# Fitting a minibinder to a BACK domain-containing protein

The site on this target, a BACK domain-containing protein from Onchocerca, mixes greasy helical surfaces with serines and positively charged side chains. A binder has to cover the nonpolar parts without leaving polar groups cut off from both water and a partner.

Target sequence: MKTMVLVELASQKTDALIQALIIVGSERSIFGGLMARQKIERIAAAKFQDIVQHKLFGSIPPIIFANIISRCDLHIEKEIDVVDAGIAWICQQEKSLISSALVFSRIRSAFLSRGDRNTIQERFKTLPNGEKARILIKYFIFNLN

Starting binder, 63 residues in three helices: MSEDDRVVESVFDSMEHGRPSAGDDPVAIVEAWESRLSATLTEDEIEDRFEAAFDRVLARRLA

All structures and binding outcomes here come from computation, not measurement. Each round makes one or two swaps in the parent, the best binder so far.

## Helices 2 and 3 and a nearby loop

Round 1 swaps E to K at position 34 and F to N at position 50. E34, on helix 2, grazes target I98, while F50, on helix 3, rests against target L97, I98 and A101. Compared with the parent, the pair produces far looser predicted binding. No reliable pose emerges. Putting a small amide on a greasy patch is a likely cause, though K34 may contribute.

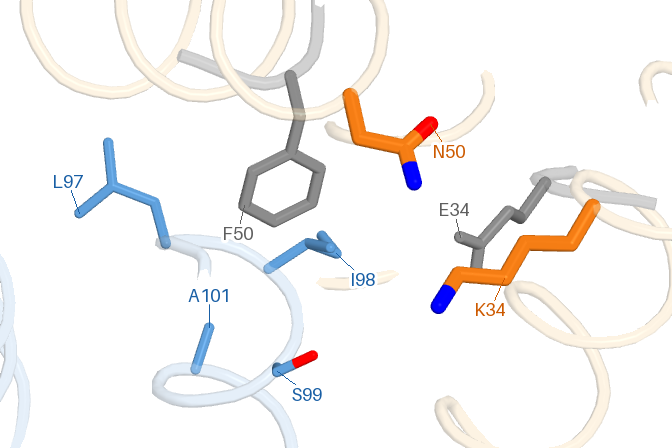
F to N at 50 and E to K at 34 near target L97, I98 and A101, with old side chains gray, new ones orange and target residues blue. Dashes in these pictures mark polar contacts in a single prediction; some don't hold up in repeat predictions, and the text doesn't count them.

Round 2 swaps V to T at position 30 and E to A at position 51. V30 touches target L102; E51 lies against target L97 and forms a salt bridge with K132. Benchmarked against the parent, the variant ranks higher for predicted binding and becomes the new parent. T30 keeps its contact, while A51 only brushes L97. The contacts do not explain the gain, and neither swap can be credited alone.

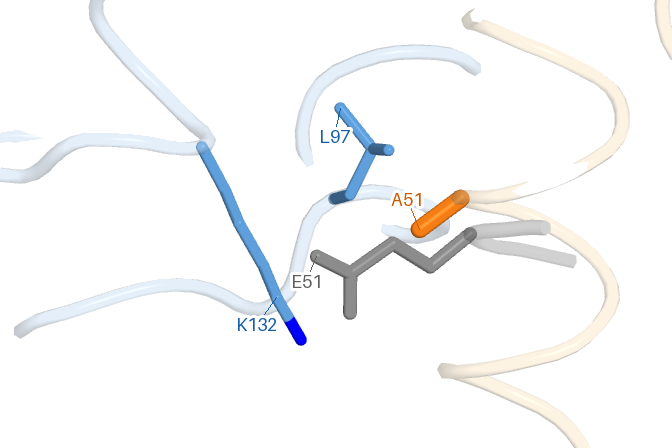
E to A at 51 beside target L97 and K132.

Round 3 swaps E to R at position 47. On helix 3, E47 hydrogen-bonds to target S96 and the backbone of I98, and also leans on I98. In the model, the swap renders the binder far less sticky toward the target. No dependable pose is found, probably because arginine's side chain cannot accept hydrogen bonds as a carboxylate does.

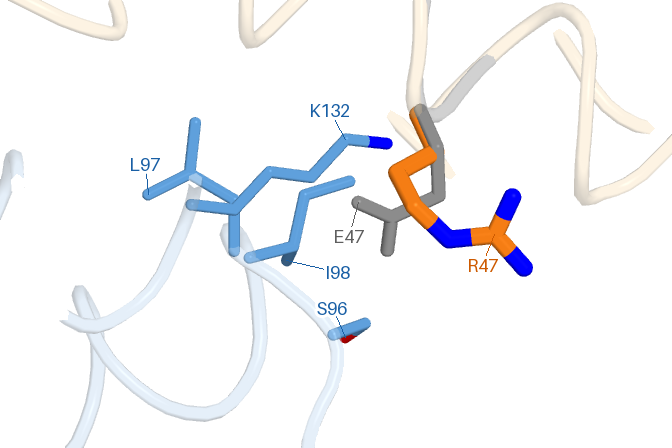
E to R at 47, overlaid on the parent's pose near target S96, I98 and K132.

Round 4 swaps D to H at position 25 and A to M at position 51. Loop residue D25 pairs with target R106, and A51 grazes target L97. Computationally, this binder binds very unfavorably compared with the parent. Its placement is uncertain, so a lost charge pair and crowding by methionine both remain possible causes.

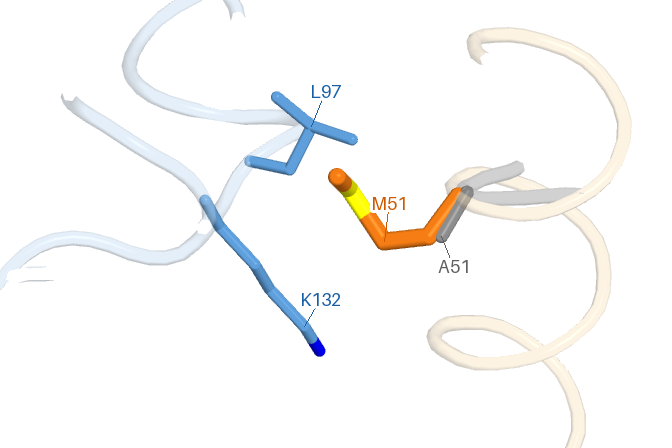
A to M at 51, overlaid on the parent's pose near target L97 and K132.

## Helices 1 and 3

Round 5 swaps S to N at position 14 and L to K at position 62. S14, on helix 1, nestles against target S105 and hydrogen-bonds to its backbone; L62, on helix 3, has no steady partner. Judged against the parent, the pair confers greatly diminished predicted binding. N14 only skims target S105 and R106, while K62 reaches target F142. The lost serine bond plausibly outweighs the new contact.

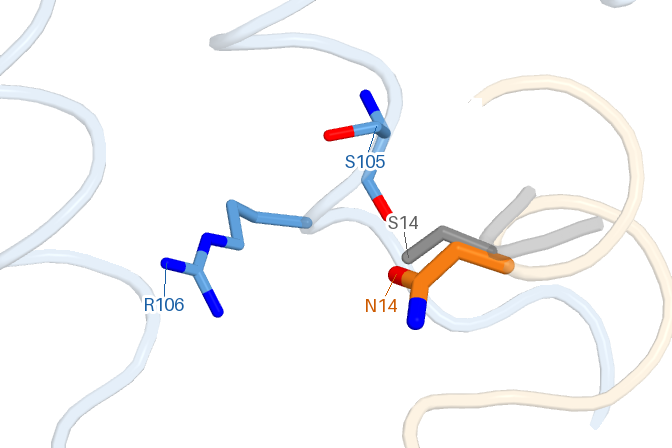
S to N at 14 beside target S105 and R106.

Round 6 swaps E to Y at position 47, replacing the hydrogen-bond partner of target S96 and I98. Predicted binding goes down sharply. Y47 lies against both residues but bonds to neither, and binder R61 gains contact with target Y139. Packing alone seems a poor substitute for the carboxylate's bonds.

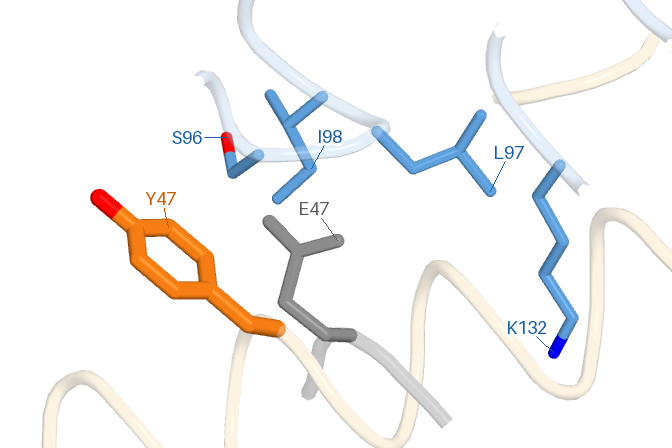
E to Y at 47 beside target S96, L97 and I98.

Round 7 swaps F to K at position 12 and E to D at position 47. F12 rests on target Y139, and E47 bonds to target S96 and I98. Against the parent, these swaps produce much looser modelled binding. There is no trustworthy pose. Aspartate keeps the charge but may fall short in reach, and losing the aromatic ring at 12 could also matter.

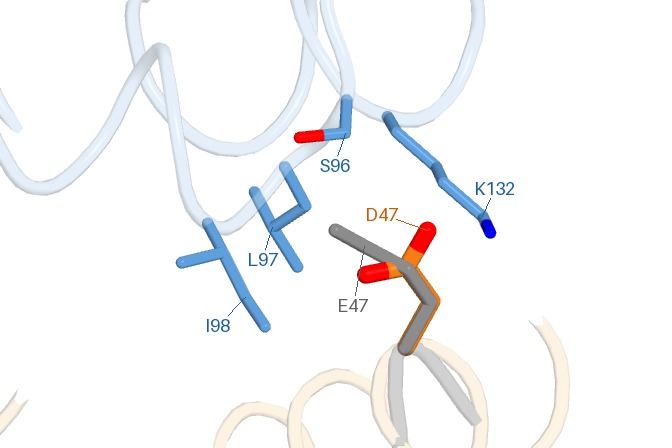
E to D at 47, overlaid on the parent's pose near target S96, L97 and I98.

Round 8 swaps F to V at position 50, where the ring covers target L97, I98 and A101. Benchmarked against the parent, the variant ranks far lower for predicted binding. It finds no convincing pose. Valine is also nonpolar, so this patch appears to need size or ring shape as well.

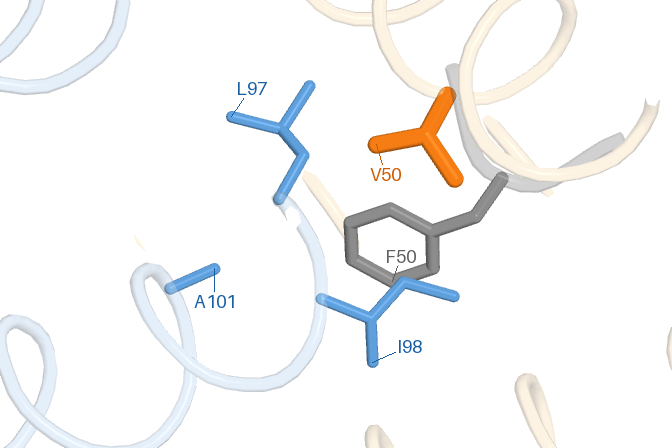
F to V at 50 beside target L97, I98 and A101.

## Polar positions around the interface

Round 9 swaps D to E at position 5 and E to L at position 34. D5, on helix 1, makes no lasting contact, and E34 sits against target I98. In the model, the pair renders the binder stickier, and both swaps carry forward. L34 settles on target I63. Binder V27 gains target A66 and binder E31 gains a salt bridge to target R37, while binder L58 leaves target Y139. Leucine may seat helix 2 better on nonpolar surface, though its effect is not isolated.

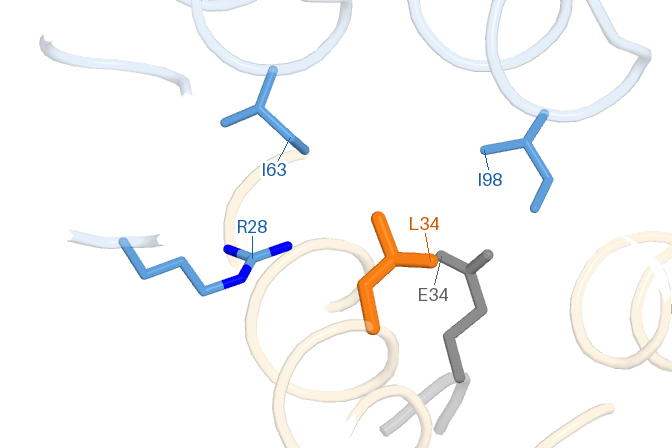
E to L at 34 among target R28, I63 and I98.

Round 10 swaps E to R at position 16 and G to A at position 18. E16 touches and hydrogen-bonds to target Y139; loop residue G18 bonds backbone to backbone with target S109. Computationally, the variant binds much less favorably than the parent. Both bonds vanish: R16 merely grazes target S109 and N143, and A18 grazes target R108 and A110. Binder M15 shifts from target F104 to S105, and binder P26 and F54 lose contacts too. Either the charge reversal or a less flexible loop could be responsible.

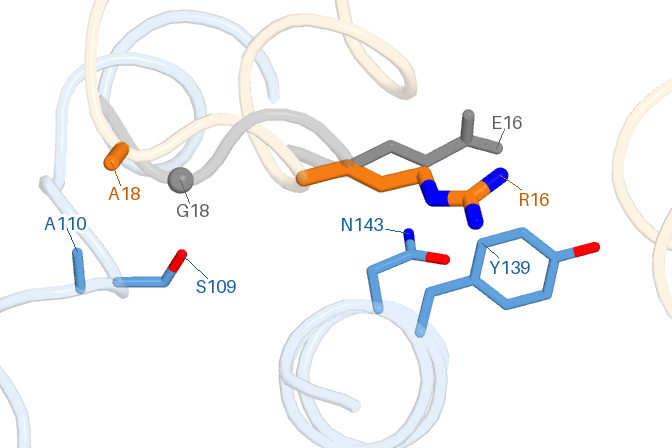
E to R at 16 and G to A at 18 near target S109, A110, Y139 and N143.

Round 11 swaps S to H at position 14 and E to Q at position 47. S14 bonds to the backbone of target S105, and E47 to target S96. Judged against the parent, the pair confers much weaker predicted binding. H14 hardly meets target S105 and R106, and Q47 keeps only its packing against target I98. Both lost bonds probably contribute.

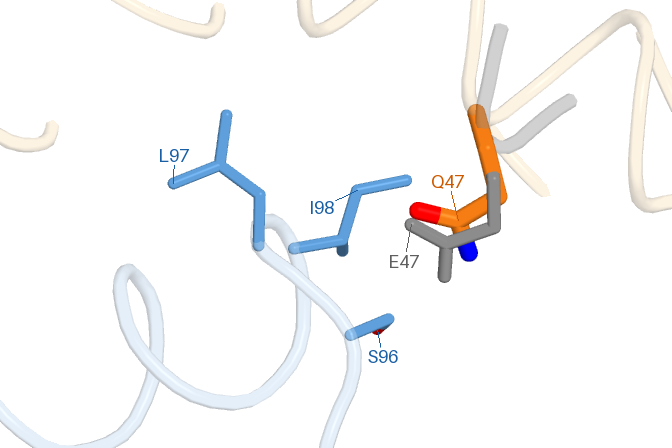
E to Q at 47 beside target S96, L97 and I98.

Round 12 swaps E to L at position 31 and E to Q at position 47. E31 pairs with target R37 and touches target I63; E47 bonds to target S96. Modelled binding goes down steeply. L31 still touches I63 and Q47 touches target I98, but the polar links are gone, and binder V27 and F54 shed contacts. Both acids may matter, although their shares cannot be separated.

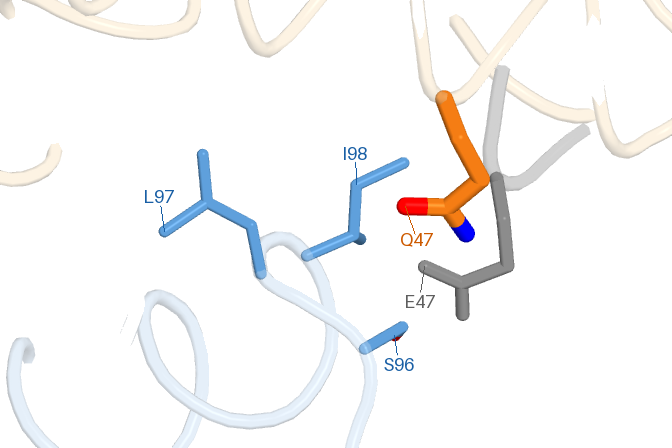
E to Q at 47 with target S96, L97 and I98.

## Along helix 2

Round 13 swaps S to T at position 35, where serine has no steady target contact. Compared with the parent, the swap produces tighter predicted binding and is kept. T35 lightly brushes target R28, and binder D25 loses its salt bridge to target R106. These changes offer no clear explanation.

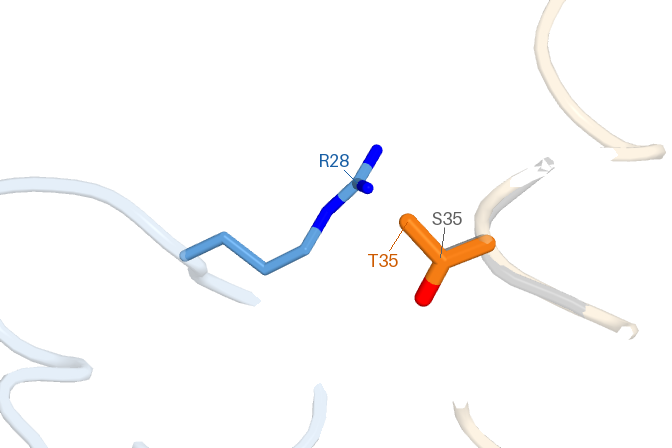
S to T at 35 near target R28.

Round 14 swaps P to A at position 26 and I to L at position 29. P26 fits against target S105 and R106, while I29 has no stable contact. Benchmarked against the parent, the variant ranks lower for predicted binding. A26 scarcely reaches S105, and L29 stays unengaged. Binder D25 regains R106, but binder S14 loses its bond to S105. The proline ring may help hold this corner in place.

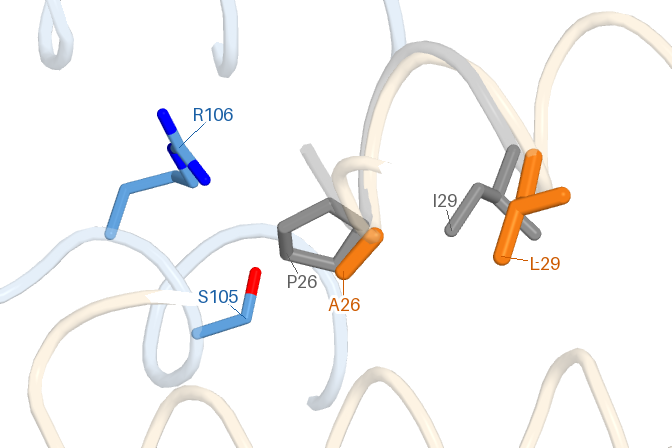
P to A at 26 and I to L at 29, with target S105 and R106.

## The edges of the contact surface

Round 15 swaps E to H at position 16, the hydrogen-bond partner of target Y139. In the model, this renders the binder far less sticky. H16 only skims target S109 and Y139. Binder M15 gains a backbone bond to target S109 and binder D25 regains target R106, while helix 2 contacts rearrange. As with arginine, losing glutamate's hold on Y139 is the likely cost.

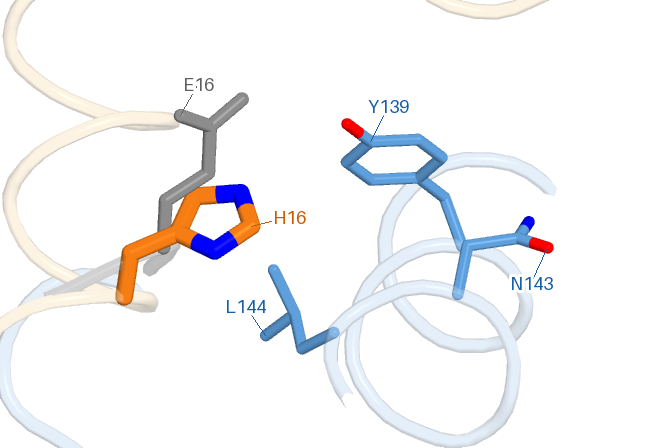
E to H at 16 near target Y139, N143 and L144.

Round 16 swaps G to T at position 18, where the loop lightly touches target I107, R108 and S109. Computationally, the variant binds very unfavorably compared with the parent. T18 makes no steady contact. The loop may need a backbone shape that glycine adopts more easily than threonine or alanine.

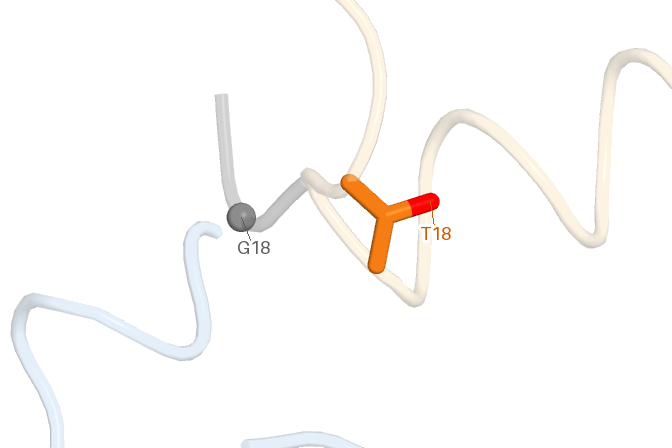
G to T at 18, with the parent overlaid on the new pose and no target residue close enough to draw.

Round 17 swaps D to Q at position 55, a helix 3 residue that forms a salt bridge with target K132. Judged against the parent, the swap confers greatly diminished predicted binding. Q55 just grazes target I135. Binder A51 and F54 also lose K132, and binder L34 loses target I63, despite new contacts from binder D25 and L62. The acid plausibly holds the lysine against helix 3.

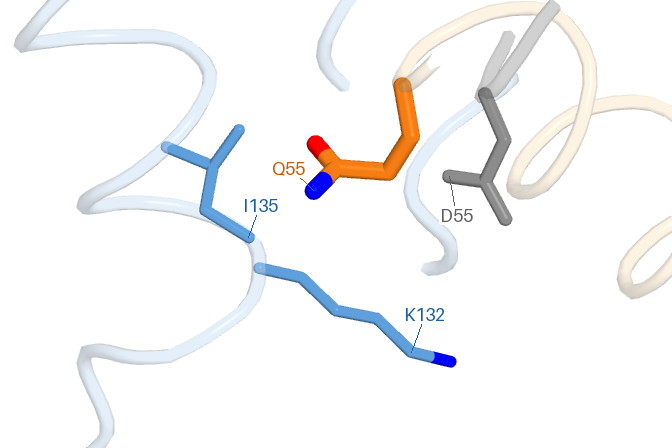
D to Q at 55 beside target K132 and I135.

## The whole interface

The best design comes from round 13 and is predicted to bind far better than the start. It carries E5, T30, L34, T35 and A51.

Final sequence: MSEDERVVESVFDSMEHGRPSAGDDPVAITEAWLTRLSATLTEDEIEDRFAAAFDRVLARRLA

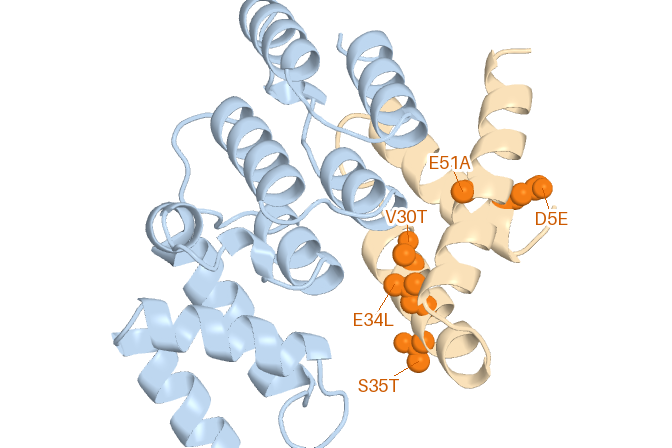
The final complex, with the target pale blue, the binder pale orange and side chains that differ from the start as orange spheres.

The predictions favor a large nonpolar side chain, here phenylalanine, at binder position 50 over target L97, I98 and A101. Binder F12, M15 and F54 cover the patch around target L136 and Y139, while binder V27 and L34 cover target I63, though none of these is tested alone.

Around that core, the models prefer specific polar partners: glutamate at 47 for target S96, glutamate at 16 for target Y139 and aspartate at 55 for target K132. They also favor glycine at 18 and threonine at 35. Paired swaps suggest, less firmly, serine at 14 and proline at 26 against target S105, and glutamate at 31 for target R37.

The predictions argue against shrinking position 50, enlarging position 18 or replacing the acids at 16, 47 and 55. Not every charge pair appears necessary, however: the salt bridges from binder positions 25 and 51 both disappear in rounds that improve predicted binding.